Designing a Minibinder Against an Archaeal SprT-like Protein

Target, an archaeal SprT-like domain-containing protein: MTIHQLSIFVIDEIYKIPELSNFEIHKLKNIPLGYLRKTNKTMLGCCRFKKNSRWIKRNKNGQITEKGKDFWPYENTLGPDDVRKIDLHPDLFSESRWERLAASVLYHEYLHALGFRHCPTFRKLESLWPDVEARLGTRKVKLNSPMYNLWLQRKKNI

Starting design, a three-helix minibinder of 88 residues: MTEEEEMEFYEDQFQMILEDAEMIFSEELPDKSEDEIDEAVDKFLEASGKDLEDAIAEAAANPDLDEEQIDQAIASKFADLMVDFLDQ

The binder's first helix lay across a basic patch of the target around Arg48, Arg84 and Lys85, then ran past Met43 and His118. Its second helix approached the target's Arg117 and Arg123, while the first and third together covered a hydrophobic surface formed by Met147, Tyr148 and Trp151. All structures and outcomes described here are predictions from a structural model, plausible but untested by experiment. Each variant carried mutations in the binder and was compared with the parent sequence, the best design up to that point.

1. Tyr10→Trp, Glu67→Gln and Ala75→Ile together disfavored predicted binding. Trp10 found new contacts with the target's Ile56 and Arg58, and Ile75 added the target's Leu150 to its existing neighbors, Pro146 and Met147. Gln67, however, kept only a hydrogen bond and packing where glutamate had formed a salt bridge with the target's Arg37. The lost charge pairing may have outweighed the added packing.

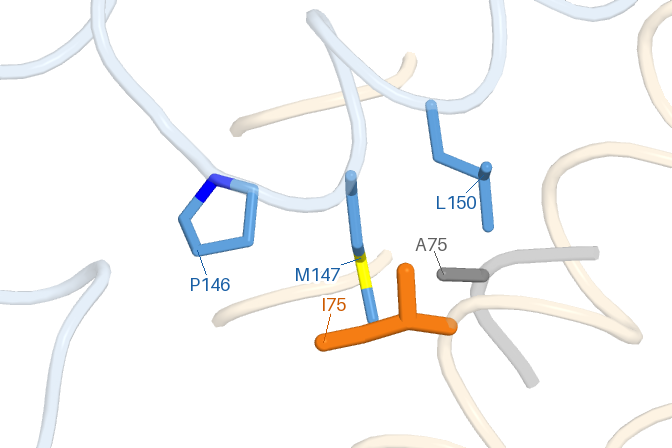
Ala75→Ile beside the target's Pro146, Met147 and Leu150, with the old side chain gray, the new one orange and target residues blue. Each close-up shows one of several predicted models, with close polar atoms joined by dashes; some don't hold up in repeat predictions, and the text doesn't count them.

2. For Asp38→Leu, the computed verdict was favorable. Aspartate in the second helix had paired with the target's Arg123; leucine instead packed against the target's Arg117 and Cys119. The binder shifted, gaining a salt bridge from its Glu22 to Arg117 and losing some contacts near its N-terminus. An arginine's aliphatic stem and a cysteine offer nonpolar surface, which probably suited leucine. This variant became the parent sequence.

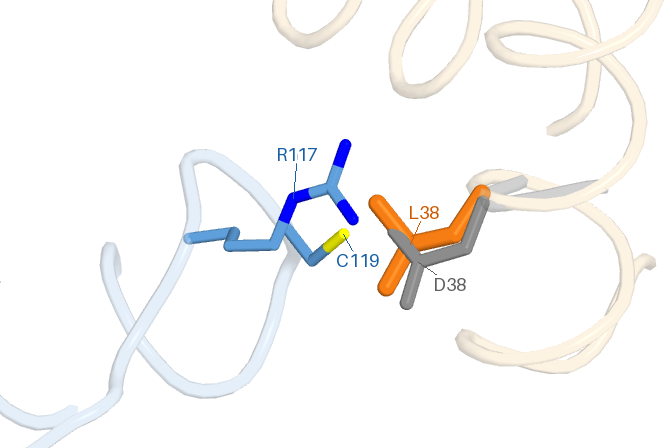
Asp38→Leu near the target's Arg117 and Cys119, with the old binder laid onto the new pose.

3. With Asp12→Leu, Leu18→Ala and Ser26→Asn, the binder was predicted to bind far more loosely. Leu12 packed on the target's Met43 and Cys46 but could not replace aspartate's hydrogen bond to Asn40 or salt bridge to Arg48. Ala18 no longer reached the target's Trp72, and Asn26 lost serine's hydrogen bond to the backbone of the target's His118. All three positions gave something up, so the cost could not be assigned to one.

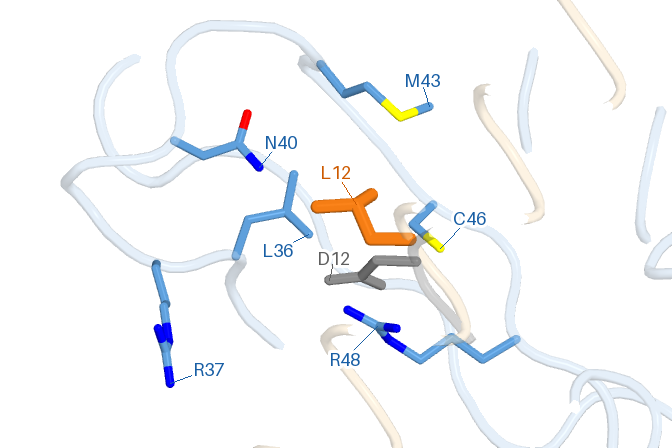
Asp12→Leu among the target's Asn40, Met43, Cys46 and Arg48.

4. Following Asp12→Arg, Phe14→His and Leu38→Tyr, the modelled complex showed greatly impaired binding. His14 added contacts around the target's Trp55, and Tyr38 hydrogen-bonded to the target's Arg117 while losing Cys119. Arg12 kept only the packing on the target's Met43. Placing a positive charge where an acid had paired with the target's Arg48 was a likely contributor.

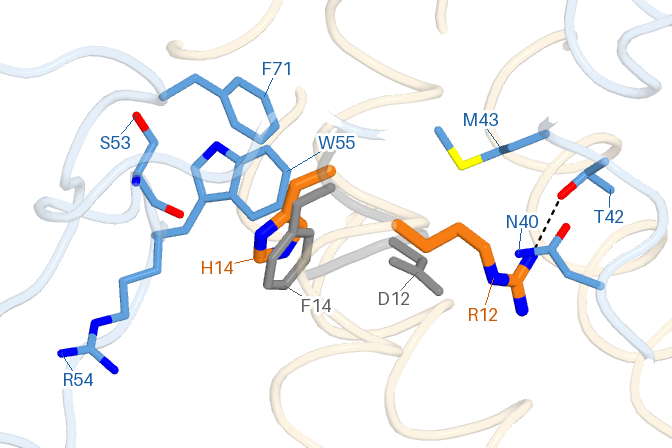
Phe14→His and Asp12→Arg with the target's Asn40, Met43, Arg54, Trp55 and Phe71.

5. The variant with Glu11→Gln, Glu27→Lys and Glu53→Met was expected to bind much worse. Position 11 lost salt bridges to the target's Arg48 and Arg84, position 27 its salt bridge to Arg139 and hydrogen bond to Tyr148, and position 53 its salt bridge to Arg58. The binder moved, and Gln11 and Met53 found new packing, but this apparently could not compensate for removing three acids from a basic surface.

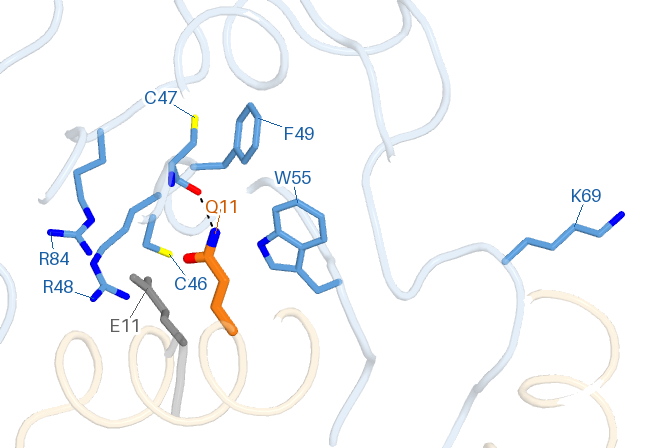
Glu11→Gln near the target's Cys46, Cys47, Arg48, Trp55 and Arg84.

6. Predicted binding with Asp20→Ala held about level. Aspartate had hydrogen-bonded to the target's Ser145 and packed on Met147, whereas alanine only grazed them, and the binder resettled. That hydrogen bond seemed dispensable, perhaps because it barely repaid the cost of stripping water from a carboxylate. The parent sequence was retained.

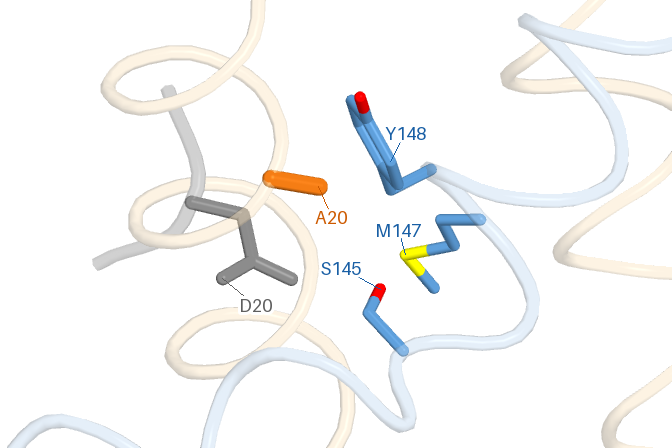
Asp20→Ala beside the target's Ser145, Met147 and Tyr148.

7. Glu53→Ile, Met82→Gln and Leu86→Met strongly disfavored binding in the model. Ile53 traded the salt bridge with the target's Arg58 for packing on its Lys67. In the third helix, Met82 and Leu86 had both rested on the target's Trp151; Gln82 scarcely reached it and Met86 made no lasting contact. Uncovering this large aromatic ring plausibly accounted for part of the decline.

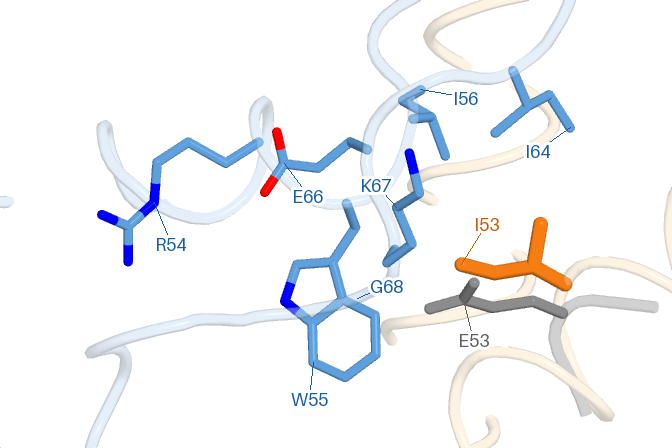
Glu53→Ile near the target's Ile56, Ile64 and Lys67.

8. For Asp12→Ser, Phe14→Leu and Lys50→Asp, the predicted verdict was unfavorable. Leu14 still packed on the target's Trp55, but Asp50 lost lysine's contact with the target's Arg58. Ser12 made a single hydrogen bond to the target's Arg48, replacing a salt bridge and contacts with Asn40 and Met43. Serine was probably too small, and lacked the charge, to do the same work.

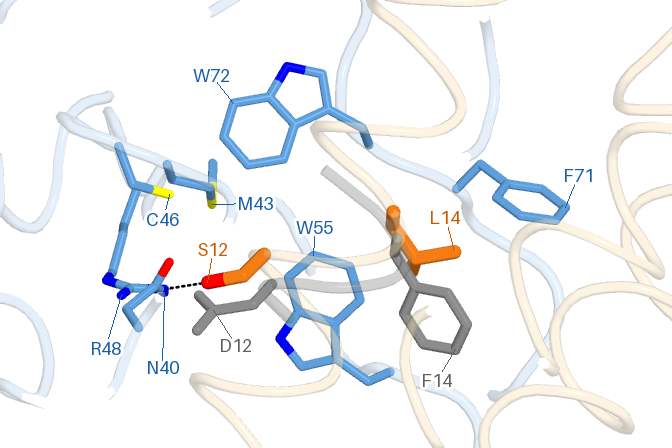
Asp12→Ser and Phe14→Leu with the target's Asn40, Met43, Arg48 and Trp55.

9. With Glu53→Arg alone, the binder was predicted to bind more loosely. The salt bridge to the target's Arg58 disappeared, and the new arginine only brushed the target's Trp72 and Tyr74. Like the methionine and isoleucine tried here, arginine could not pair with Arg58, and this single mutation suggested that the position preferred an acid.

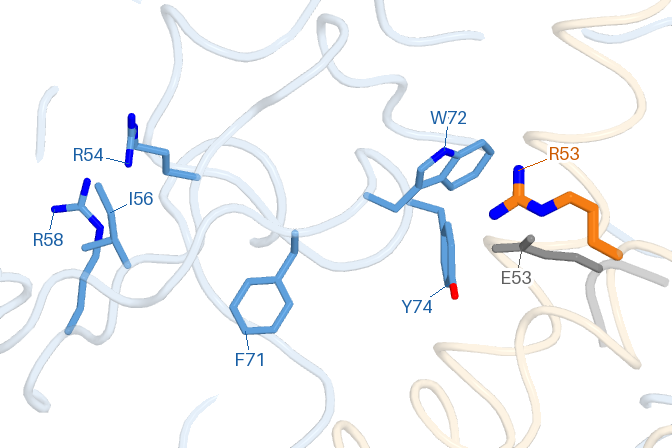
Glu53→Arg near the target's Arg58, Trp72 and Tyr74.

10. Following Phe14→Arg, the complex showed essentially unchanged computed binding. Arginine preserved the packing on the target's Trp55 and also reached Phe71. Its long stem and flat guanidinium group can lie against aromatic rings, which may explain why it substituted for phenylalanine. The parent sequence stayed as it was.

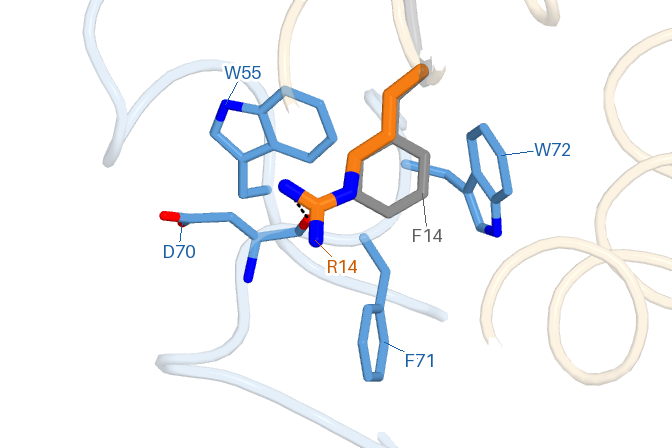
Phe14→Arg beside the target's Trp55 and Phe71.

11. The variant with Met7→Gln, Asp12→Glu and Met23→Leu was expected to bind better. Gln7 only skimmed the target's Asn52 and Arg84, and Leu23 packed on the target's Tyr148 as methionine had. Glu12, one methylene longer than aspartate, kept the contacts with the target's Asn40, Met43 and Arg48 and added a salt bridge to Arg37. That extra reach was the most apparent explanation, although it was never tried alone. All three mutations entered the parent sequence.

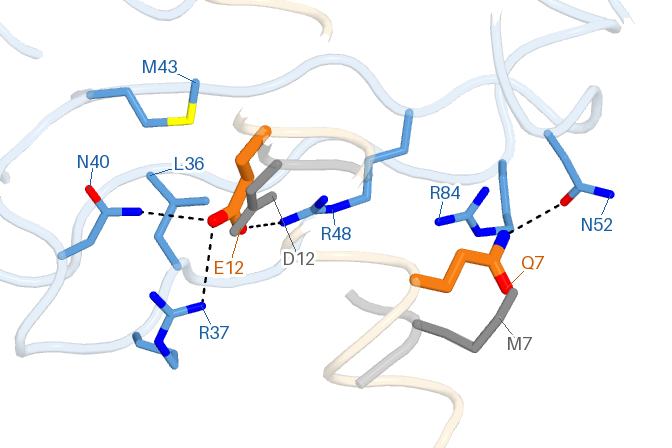
Asp12→Glu and Met7→Gln with the target's Arg37, Asn40, Arg48, Asn52 and Arg84.

12. Predicted binding with Met16→Ala worsened. Methionine, midway along the first helix, had spanned the target's Thr42 and Met147, whereas alanine touched only Met147. A long nonpolar side chain appeared necessary to fill the space between these two parts of the target.

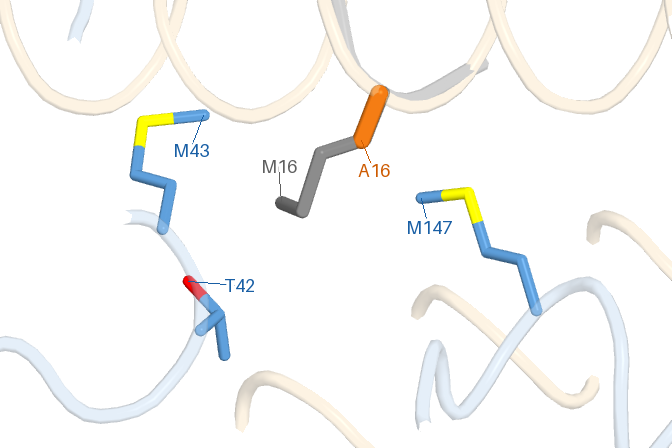
Met16→Ala near the target's Thr42, Met43 and Met147.

13. Glu8→Asp, Glu67→Met and Glu68→Asp together disfavored modelled binding. Asp8 added salt bridges to the target's Arg48 and Arg84, and Asp68 formed one with the target's Lys41. Met67, however, gave up glutamate's salt bridge to the target's Arg37 and hydrogen bond to Thr39. Both variants that removed this acid fared worse despite gains elsewhere, which implicated position 67 without isolating it.

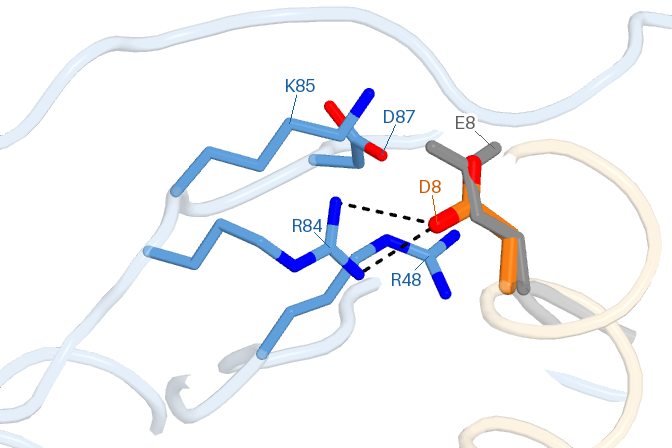
Glu8→Asp among the target's Arg48, Arg84, Lys85 and Asp87.

14. For Gln15→Leu, the computed verdict was unfavorable. Glutamine had packed on the target's Cys46 and hydrogen-bonded to the backbone of Cys47; leucine made only glancing contact with either. A backbone polar group at an interface needs a partner, which a hydrocarbon side chain cannot supply, and this probably explained the loss.

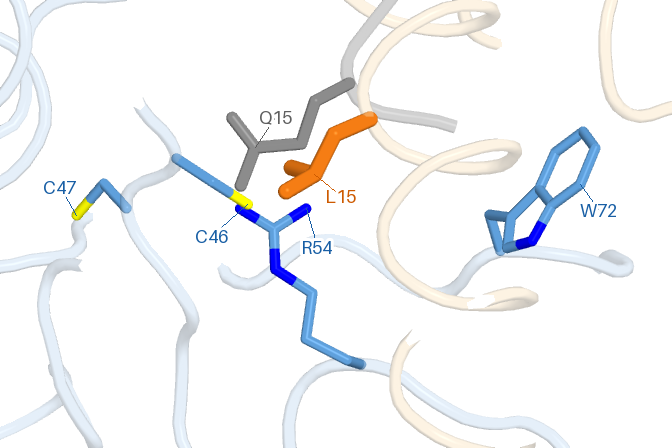
Gln15→Leu beside the target's Cys46, Cys47 and Arg54.

15. With Gln7→Asp, Glu19→Asp and Gly49→Phe, the binder was predicted to bind more loosely. Asp7 gained a salt bridge to the target's Lys51, while Phe49 found no stable partner. Asp19 hydrogen-bonded to the target's His118 but lost glutamate's packing and salt bridge with Lys142. The shorter acid may simply have fallen short of the lysine.

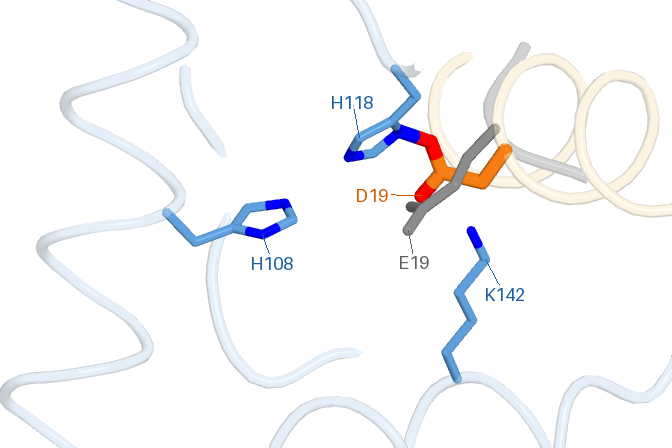
Glu19→Asp near the target's His108, His118 and Lys142.

16. Following Leu23→Tyr, Glu28→Asp and Ile74→Thr, the modelled complex showed severely impaired binding. Tyr23 packed on the target's Leu143 as well as Tyr148, and Thr74 rested on its Met147. Asp28 lost both the packing on the target's Trp151 and the salt bridge to Lys155. Shortening this acid was a plausible cause, although the bulkier tyrosine might also have disturbed the fit.

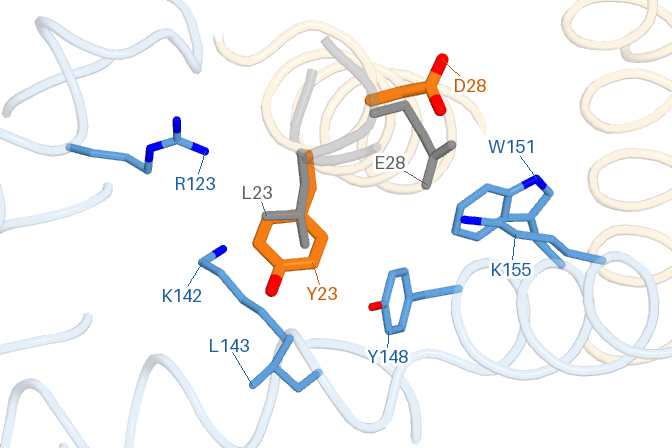
Leu23→Tyr and Glu28→Asp with the target's Leu143, Tyr148, Trp151 and Lys155.

17. The Leu38→Phe variant was expected to bind worse. Phenylalanine packed on the target's Arg117 and Cys119 as leucine had, so its own contacts did not explain the result. Elsewhere, the binder's Gln15, Glu22 and Ser26 lost contacts with the target's Cys47, Cys119 and Arg123, respectively. The larger ring may have unsettled the first helix, and tyrosine here had also been part of a poorer variant.

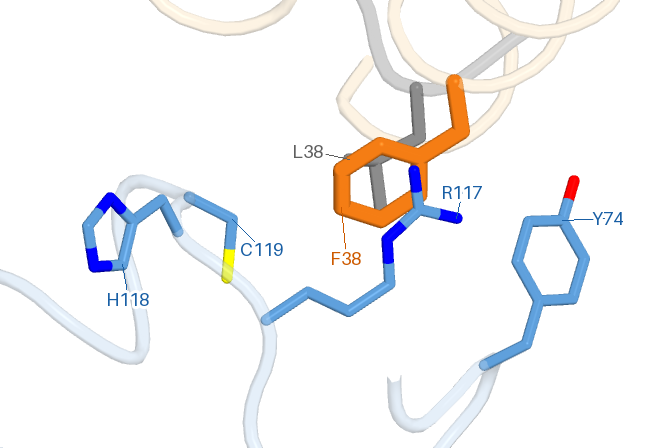
Leu38→Phe beside the target's Arg117, His118 and Cys119.

The best design was variant 11, carrying Met7→Gln, Asp12→Glu, Met23→Leu and Asp38→Leu. Its interface was modelled with confidence, and it was predicted to bind far better than the starting design.

Final sequence: MTEEEEQEFYEEQFQMILEDAELIFSEELPDKSEDEILEAVDKFLEASGKDLEDAIAEAAANPDLDEEQIDQAIASKFADLMVDFLDQ

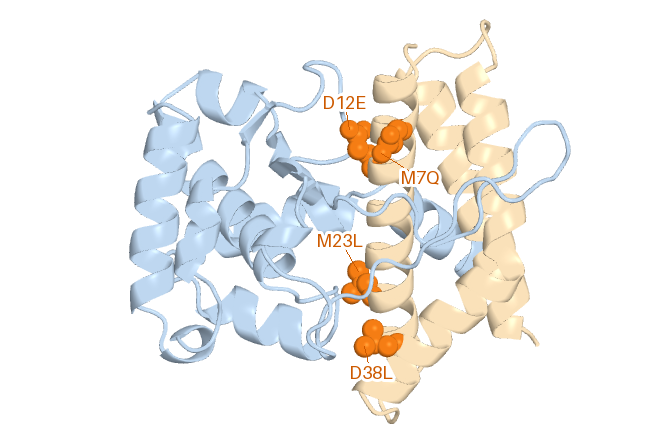
The whole final complex, with the target pale blue, the binder pale orange and side chains that differ from the start as orange spheres.

The predictions favored a binder that met this target's basic residues with acids long enough to reach them. Binder glutamates at 11 and 12 engaged the target's Arg48, and those at 12 and 67 its Arg37, while those at 19 and 28 reached the target's Lys142 and Lys155. Much of this evidence came from combined mutations. Single mutations supported glutamine at 15 for a backbone hydrogen bond, methionine at 16 for packing, leucine at 38 over aspartate or phenylalanine, and glutamate over arginine at 53, although the latter's salt bridge was not steady in the final model.

The predictions also favored nonpolar cover from binder positions 23, 24, 82 and 86 over the target's Tyr148 and Trp151. Position 14 tolerated arginine, and position 20 alanine. The changes to avoid were neutralizing, reversing or shortening the acids that reached basic residues, removing the hydrogen-bonding group at 15, trimming position 16 and placing an aromatic ring at 38.